# Side-chain substitutions in a minibinder against a bacterial response regulator

The starting design was a helical minibinder of 67 residues that lay with its second and third helices against a bacterial response regulator, possibly a single domain of the full protein. All structures and binding effects described here were computed, not measured, and may be mistaken.

Target sequence: MTMEETDQLSKALVIDSNPDDRGLLEEILHEYGYQVKGVEEIHEAAPLIKAEDFSLIISEFEFPTSDKIEILDLTRHLGSKAKVVLIAPHMRVETYIKALARGAFDCIDKSLEKSALREIIGATGKSIPVRKGLRISV

Starting binder sequence: NRRLDREFERAFDETMALIDRLGDERLRDAYRRRLERIFRRAERRGPFAEAIEQFRELAGYVRRALA

Computed backbone of the complex, before any changes:
């Protein structure tokens, strides 16, 4: 009898220039069973999104230079079905509204509190995996 | 300031009631999460005045969407 591998490992992509923030996001995503790749910049993400089927993308988003939300445009152009969560240092309500209207799943401040991150990851429909015992169940 | 405490709770409740009227489930759920994040942060460390301002700003956007 094979292990139940019907739960394909979901893939998550983290786009964040700060290695400590990337590491925190990767840690939490690993708790949810994600296979995680991290890059520093959006241009590094494009070939990965083309080559792999990510279900979640978490990207830092810089203000104030553009009404354009580059990662959302990129995922749409590449046909990705990933849910996109944006992280910004100061998420104003107007920017939050615009991001959601353009298809972001959620946007949060870059404080990166673990509880807020877990809330959002859980809201994408992913939960912390429960391992099934083949011989012992307690 | 007890008056701000009551205003904080009322502004939260009023804004949530508006959010609950949205038909788009994705937007409704996202707005609920944001409102709750503001609420929790203000409960821990204030200031309530800033949170009230944020609730009311979001309520303004939701009202326009409901119109």
């Amino acid at each position: 009898m094979t292990m139940e591998e019907t739960d394909q490992l979901s893939k998550a992509l983290v786009i964040d220039s700060n290695p400590d923030d990337r590491g925190l996001l990767e840690e939490i995503l690993h708790e949810y069973g994600y296979q995680v790749k991290g890059v520093e910049e959006i241009h590094e993400a494009a070939p990965l999104i083309k080559a792999e089927d990510f279900s979640l993308i978490i990207s830092e988003f810089e203000f104030p230079t553009s009404d354009k939300i580059e990662i959302l445009d990129l995922t749409r152009h590449l046909g990705s079905k990933a849910k996109v969560v944006l992280i910004a240092p100061h998420m104003r309500v107007e920017t939050y509204i615009k991001a959601l209207a353009r298809g972001a799943f959620d946007c949060i401040d870059k404080s990166l509190e673990k509880s807020a991150l877990r809330e959002i990851i859980g809201a994408t429909g992913k939960s912390i995996p429960v391992r099934k015992g083949l011989r012992i169940s307690v | 300031n007890r008056r701000l405490d009551r205003e904080f709770e009322r502004a939260f409740d009023e804004t949530m009631a508006l959010i609950d009227r949205l038909g788009d489930e994705r937007l409704r759920d996202a707005y609920r999460r944001r409102l709750e994040r503001i609420f929790r942060r203000a409960e821990r460390r204030g200031p309530f005045a800033e949170a009230i301002e944020q609730f009311r700003e979001l309520a303004g956007y939701v009202r326009r969407a409901l119109a």

The binder's Leu27, Ala30 and Tyr31 from helix 2, with Glu57, Leu58 and Tyr61 from helix 3, covered a largely hydrophobic target helix bearing Val93, Tyr96, Ile97 and Leu100. Further along helix 2, a row of arginines faced the target's Asp106, Glu113 and Glu119. Each variant was made from the best design so far, called the reference, and compared with it.

## R33K and R41Y

Both substitutions fell in helix 2. The binder's Arg33 had formed a salt bridge with the target's Asp106 and rested against Phe105, Glu119 and Ala123, while Arg41 had no steady partner. With this pair included, the binder was predicted to fall far short of the reference.

The pose shifted. Lys33 touched the target's Leu100 and Asp106 and hydrogen-bonded to the Phe105 backbone, while Tyr41 met Leu112 and Ala116. The binder's Arg26 lost its backbone hydrogen bonds to the target, and Leu27 left Leu100. Lysine may have been a poor replacement for the broad guanidinium group, but the tyrosine could also have moved the helix.

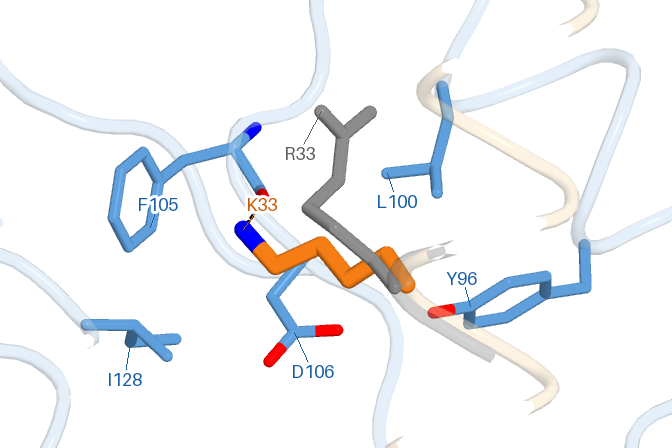
R33K near the target's Leu100, Phe105 and Asp106, with the old binder laid onto the new pose, the old side chain gray, the new one orange and target residues blue. The close-ups each come from a single predicted structure, whose polar contacts are dashed; the description keeps to bonds found in a majority of the models.

## R26K and R34D

In helix 2, Arg26 had hydrogen-bonded to the target backbone at Leu100 and Ala104. Arg34 had done so at Met91 and also leaned on Tyr96. The computed verdict on this variant was strongly detrimental.

No reliable pose emerged. Lysine bridges backbone carbonyls less readily than arginine, and aspartate brought negative charge toward an acidic surface, so either could have been responsible.

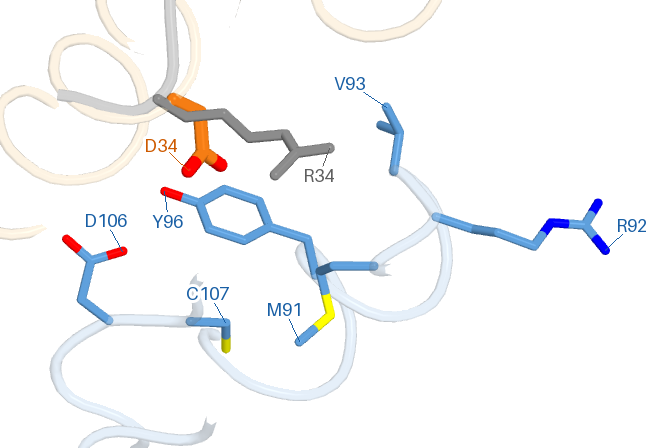
R34D near the target's Met91, Tyr96 and Asp106, with the variant laid onto the earlier design's pose.

## A30L

The binder's Ala30 sat against the target's Leu100, its backbone hydrogen-bonded to Tyr96. In silico, A30L lowered the expected affinity.

Leu30 kept both interactions and reached Asp106, but the binder's Leu27 and Tyr31 came away from Leu100, and Arg26 lost its bond to that residue's backbone. Despite new contacts elsewhere, the larger side chain probably wedged open a close fit.

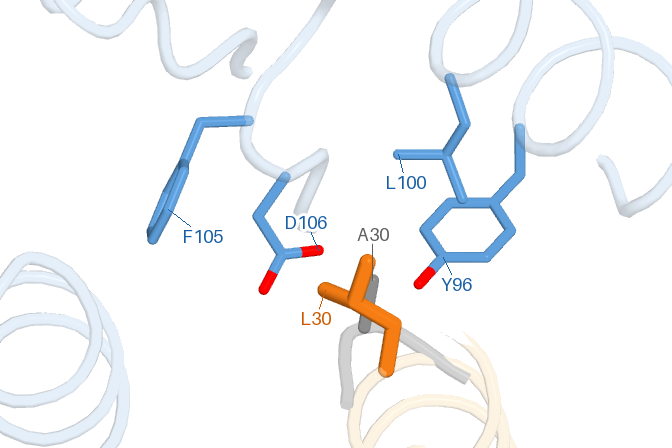
A30L beside the target's Tyr96, Leu100, Phe105 and Asp106.

## Y61L

Tyr61, on the binder's third helix, lay across the target's Val93, Glu94 and Ile97. Predicted binding for Y61L was weaker than for the reference.

Leucine touched the same residues, so the contacts offered no explanation. A flat ring may simply have covered them better.

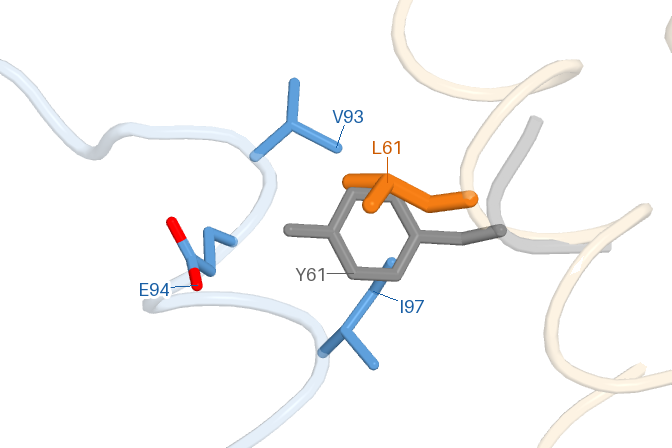
Y61L against the target's Val93, Glu94 and Ile97.

## R44H

Arg44, late in the binder's second helix, formed a salt bridge with the target's Glu113. With R44H in place, the binder was expected to track the reference closely.

Histidine found no lasting partner. The bridge was evidently worth little, as is common for ion pairs at the wet edge of an interface. The starting design remained the reference.

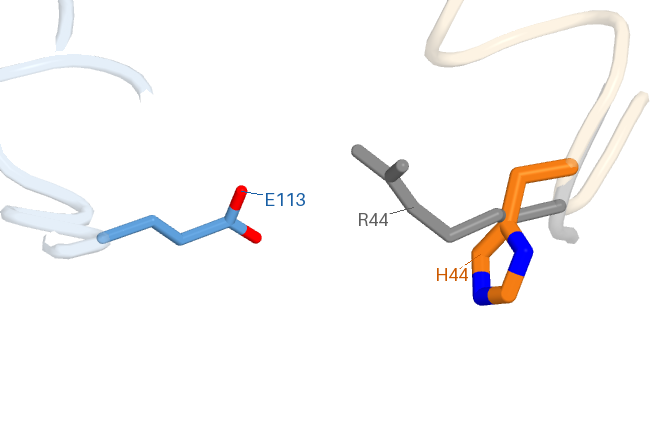
R44H near the target's Glu113.

## R37E

The binder's Arg37 paired with the target's Asp106 and Glu119, hydrogen-bonded to the Cys107 backbone and touched Ile108. The calculation judged R37E detrimental.

Glu37 contacted only Leu112, and the binder's Arg33 slipped off Phe105. A carboxylate placed among the target's own carboxylates was probably repelled.

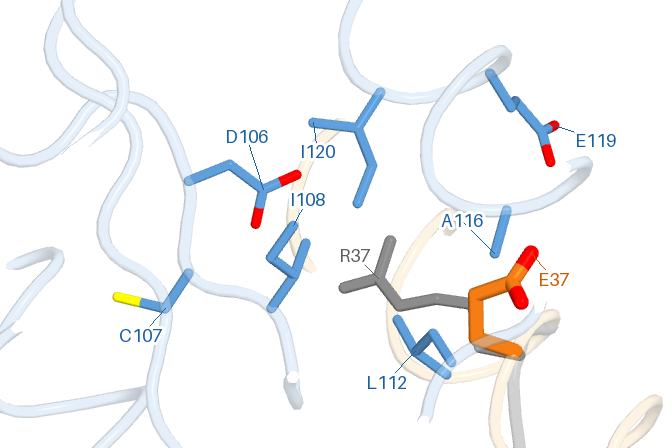
R37E among the target's Asp106, Cys107, Leu112 and Glu119.

## E36R and L58I

Glu36 in helix 2 had sat close to the like charge of the target's Glu119, and Leu58 in helix 3 had touched Val93. Together, the substitutions raised the modelled affinity, and this variant became the reference.

Arg36 formed a salt bridge with Glu119, while Ile58 stayed on Val93. Turning repulsion into attraction was the more obvious explanation, although neither substitution was tested alone.

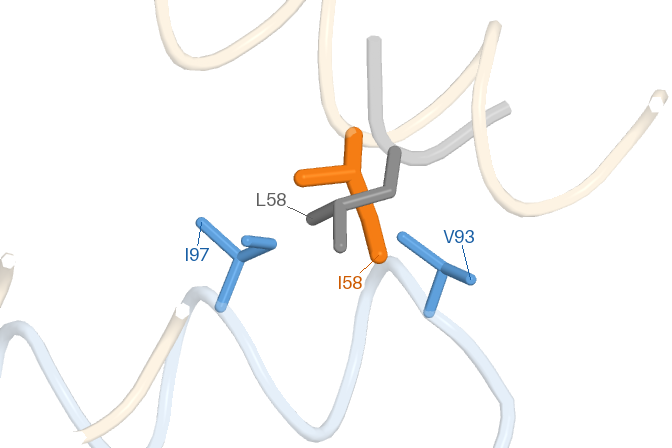
L58I beside the target's Val93 and Ile97.

## A30I and I58M

Ala30 was the binder's close approach to the target's Tyr96 and Leu100, and the newly installed Ile58 rested on Val93. Computed binding for the double variant was much weaker than for the reference.

Ile30 touched Tyr96 and Leu100 but lacked the backbone hydrogen bond, and Met58 extended to Tyr96. The binder's Leu27 again left Leu100, and Arg33 lost a hydrogen bond it had been making to the Phe105 backbone. The resemblance to A30L suggested crowding at position 30, though methionine may have contributed.

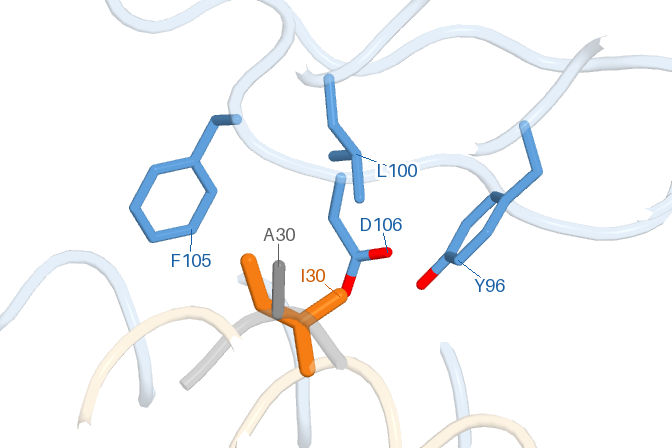
A30I beside the target's Tyr96, Leu100, Phe105 and Asp106.

## Y31F

The binder's Tyr31 nestled against the target's Tyr96, Ile97 and Leu100. Carrying Y31F, the binder was predicted to underperform the reference.

Phe31 retained Tyr96 and Ile97 but not Leu100. Only a hydroxyl had been removed, and it may have helped to seat the ring, although no hydrogen bond from it to the target was seen.

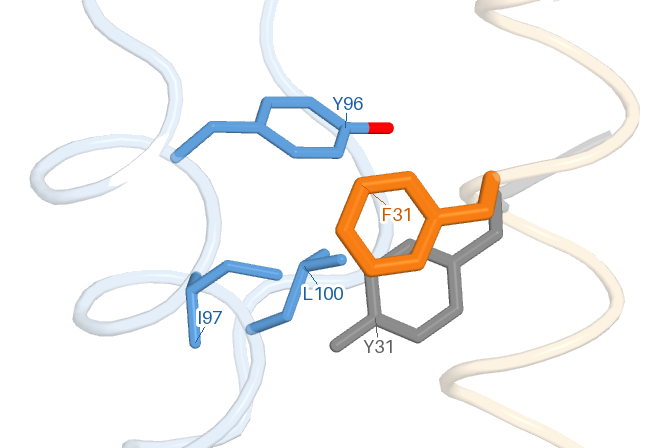
Y31F against the target's Tyr96, Ile97 and Leu100.

## R41E

Arg41 in helix 2 had no persistent contact with the target in this reference. Reversing its charge was inconsequential in the prediction, and the substitution was not kept.

Glu41 lay near the target's Glu113. The position was probably exposed enough for water to screen the like charges.

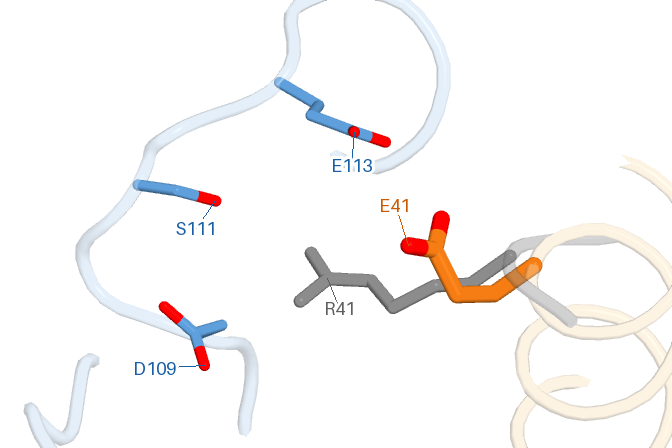
R41E near the target's Asp109, Ser111 and Glu113.

## R33E

The binder's Arg33 combined its salt bridge to the target's Asp106 with a hydrogen bond to the Phe105 backbone and packing against Phe105, Glu119 and Ala123. In silico, R33E sharply reduced the expected affinity.

The variant could not be placed on the target with confidence. Glutamate could not donate that hydrogen bond and would presumably have been repelled by both neighboring acids.

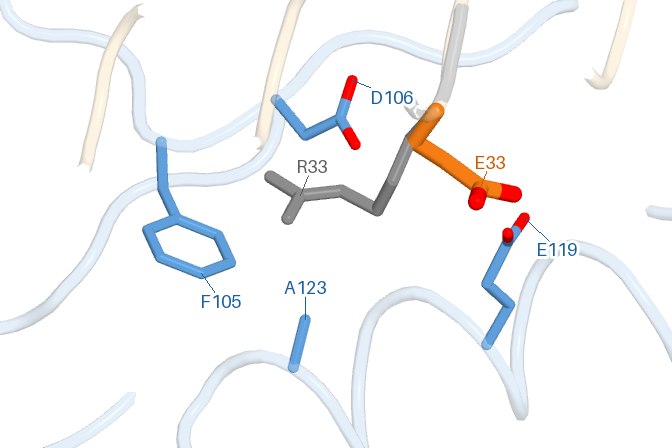
R33E near the target's Phe105, Asp106, Glu119 and Ala123, with the variant laid onto the earlier design's pose.

## R37M

Arg37 of the binder still linked the target's Asp106 and Glu119 and bonded to the Cys107 backbone. Predicted binding for R37M was about level with the reference, which stayed unchanged.

Met37 merely grazed Ala116. Set beside R37E, this suggested that the position tolerated a neutral side chain but not a negative one. Arginine's bridges may have barely repaid the cost of stripping water from the charges.

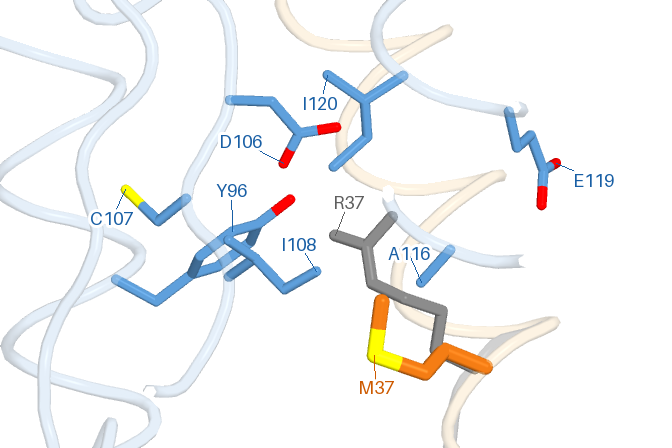
R37M among the target's Asp106, Cys107, Ala116 and Glu119.

## R33I

This substitution removed the binder arginine that engaged the target's Phe105, Asp106, Glu119 and Ala123. With R33I present, the binder was expected to do far worse than the reference.

Again there was no dependable pose. Isoleucine introduced no repulsion, so Arg33 seemed to be needed for its own reach and polar bonding, unlike Arg37 a turn away.

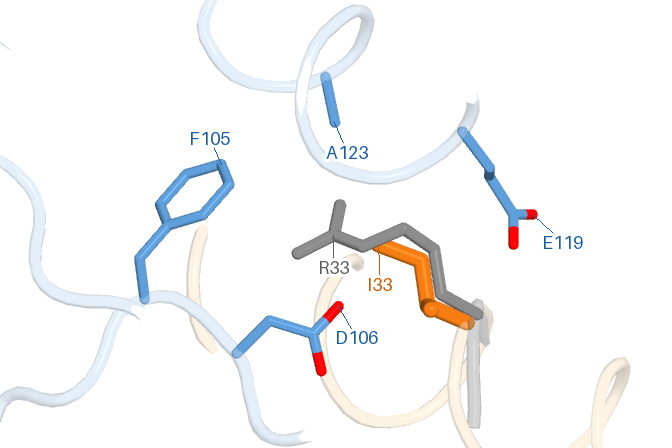
R33I near the target's Phe105, Asp106, Glu119 and Ala123, with the variant laid onto the earlier design's pose.

## R34Q

The binder's Arg34 reached the backbone of the target's Met91 and lay against Tyr96. The computed verdict on R34Q was beneficial, and the variant became the new reference.

Gln34 kept the Tyr96 contact without the Met91 bond, and the binder's Arg37 lost its bond to Cys107. These losses did not explain the gain. A neutral amide may have been cheaper to bury, or may have eased repulsion among the binder's crowded arginines.

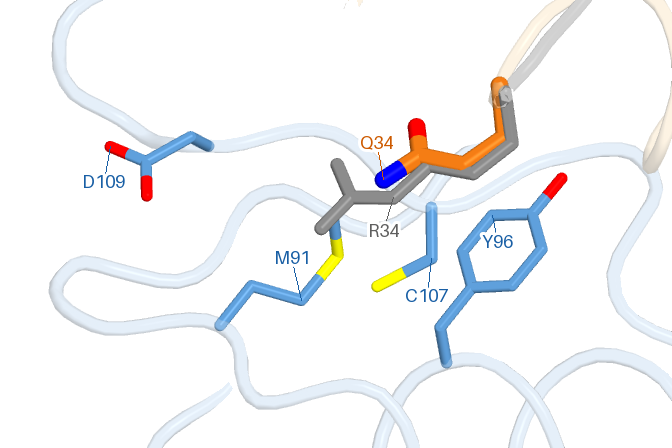
R34Q near the target's Met91, Tyr96, Cys107 and Asp109.

## I58F

Ile58 in helix 3 touched only the target's Val93. In the model, I58F increased affinity, and it was carried forward into the reference.

Phe58 spread over Val93, Tyr96 and Ile97, probably filling hydrophobic space that isoleucine had left open. Helix 2 also adjusted: Arg37 traded the target's Ile108 for Ile120, Arg41 gained a salt bridge with Asp109, and Arg33 stopped packing against Phe105.

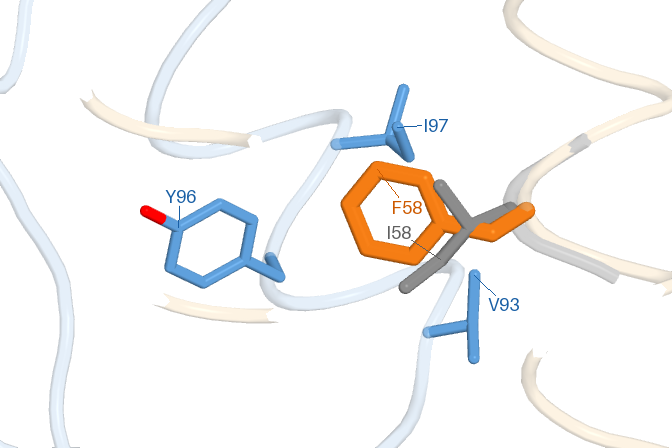
I58F against the target's Val93, Tyr96 and Ile97.

## R41D

The binder's Arg41 now paired with the target's Asp109. Modelled binding for R41D was on a par with the reference, and arginine stayed.

Asp41 lost the bridge and sat near the target's Glu113. As with glutamate, an exposed negative charge here seemed to cost little.

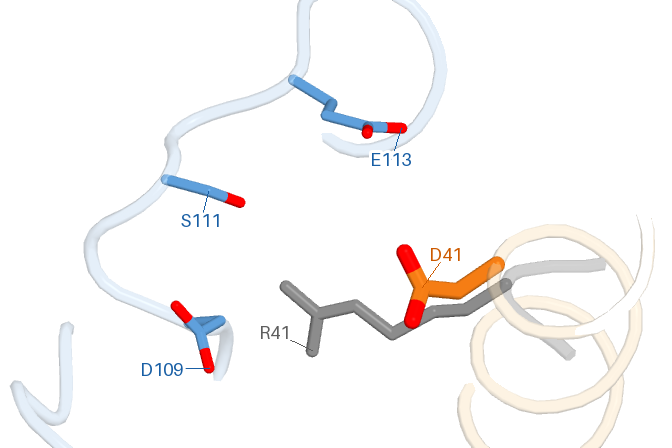
R41D near the target's Asp109, Ser111 and Glu113.

## R45K

Arg45, toward the end of helix 2, made no steady contact with the target. With R45K included, the binder was predicted to match the reference, which was retained.

Lys45 was equally unengaged, as suited a conservative exchange outside the interface. The bridge from the binder's Arg36 to the target's Glu119, absent in the current reference, reappeared without evident benefit.

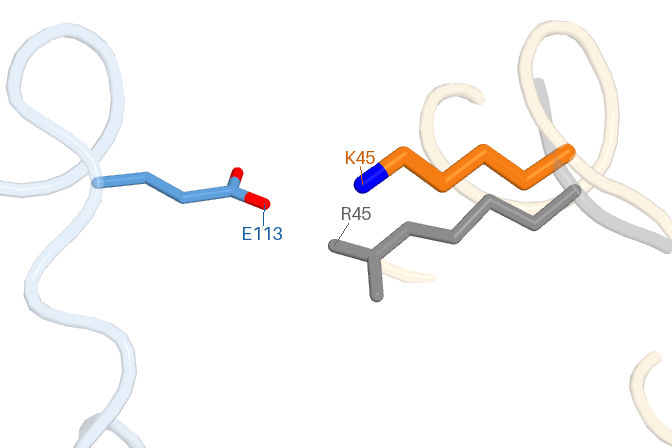
R45K with the target's Glu113.

## R41K

Lysine replaced the binder's Arg41, the partner of the target's Asp109. The computed effect was negligible, and the reference stood.

Lys41 held no stable contact, while the binder's Arg33 and Arg36 regained Phe105 packing and the Glu119 bridge, respectively. Since both acids and lysine were tolerated at position 41, the Asp109 bridge appeared dispensable.

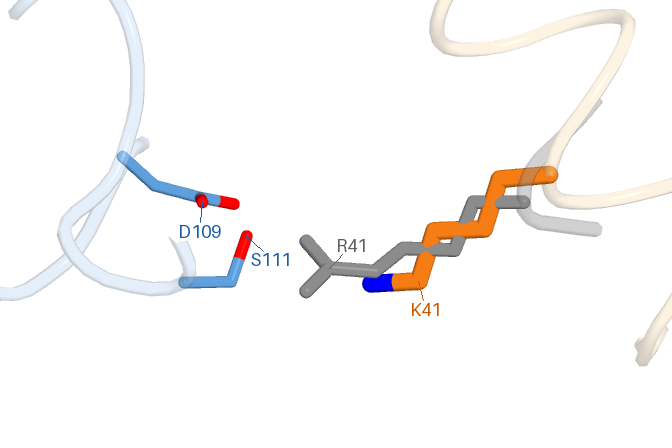
R41K near the target's Asp109 and Ser111.

## Y31F and Q54V

The binder's Tyr31 lay on the target's Tyr96, Ile97 and Leu100, and Gln54 in helix 3 rested on Val93. In silico, the pair lowered the expected affinity and was set aside.

Phe31 kept all of tyrosine's partners this time, while Val54 only brushed Val93. The shorter valine may have contributed, but Y31F had already been unfavorable alone. If it was also at fault here, a lost Leu100 contact could not have been the whole reason.

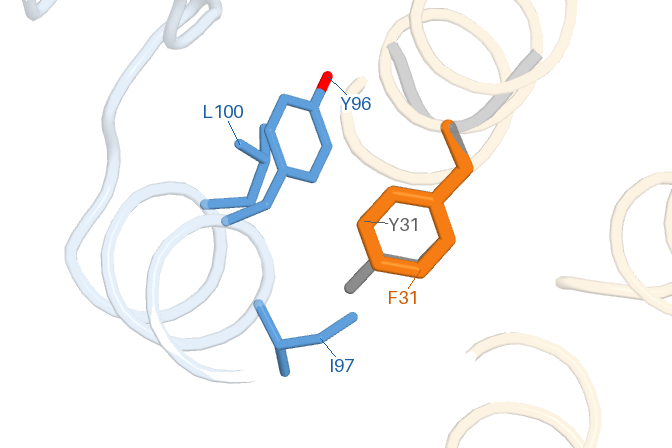
Y31F beside the target's Tyr96, Ile97 and Leu100.

## The resulting design

The best design overall was the I58F variant, which differed from the start by R34Q, E36R and L58F. It was predicted to bind far better than the starting design, with a confidently modelled interface.

Final binder sequence: NRRLDREFERAFDETMALIDRLGDERLRDAYRRQLRRIFRRAERRGPFAEAIEQFREFAGYVRRALA

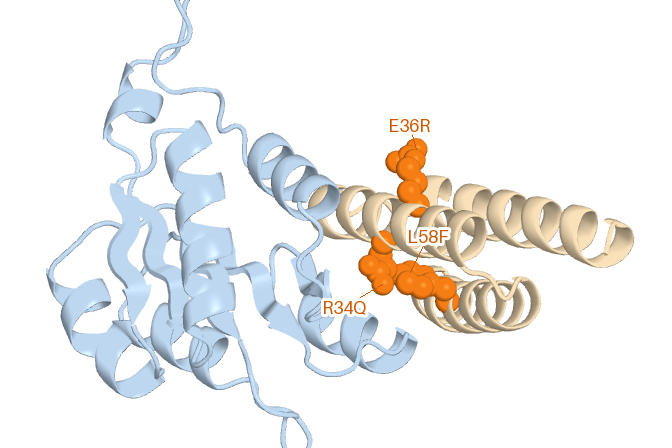
The whole final complex, with the target pale blue, the binder pale orange and the side chains that differ from the start as orange spheres.

## What the target wants from a binder

The predictions favored aromatic cover for the target's Val93, Tyr96, Ile97 and Leu100, supplied by the binder's Tyr31, Phe58 and Tyr61. Amid these, position 30 did best as alanine, which apparently let Leu27 and Tyr31 close onto Leu100. Beside Tyr96, glutamine was preferred to arginine at position 34.

On the acidic side, the predictions depended most clearly on the binder's Arg33, bonded to the target's Asp106 and the Phe105 backbone. Position 37 accepted arginine or methionine. Arginine at 36 was probably preferable to glutamate, though it arrived with another substitution and its bridge was absent from the final model. The backbone bonds of Arg26 also looked worth keeping, but were never tested in isolation. Positions 41, 44 and 45 were indifferent to the single substitutions tried, even where salt bridges were lost.

The changes that the predictions argued against were replacing Arg33, adding bulk at 30, placing an acid at 37, and trimming the tyrosines at 31 and 61.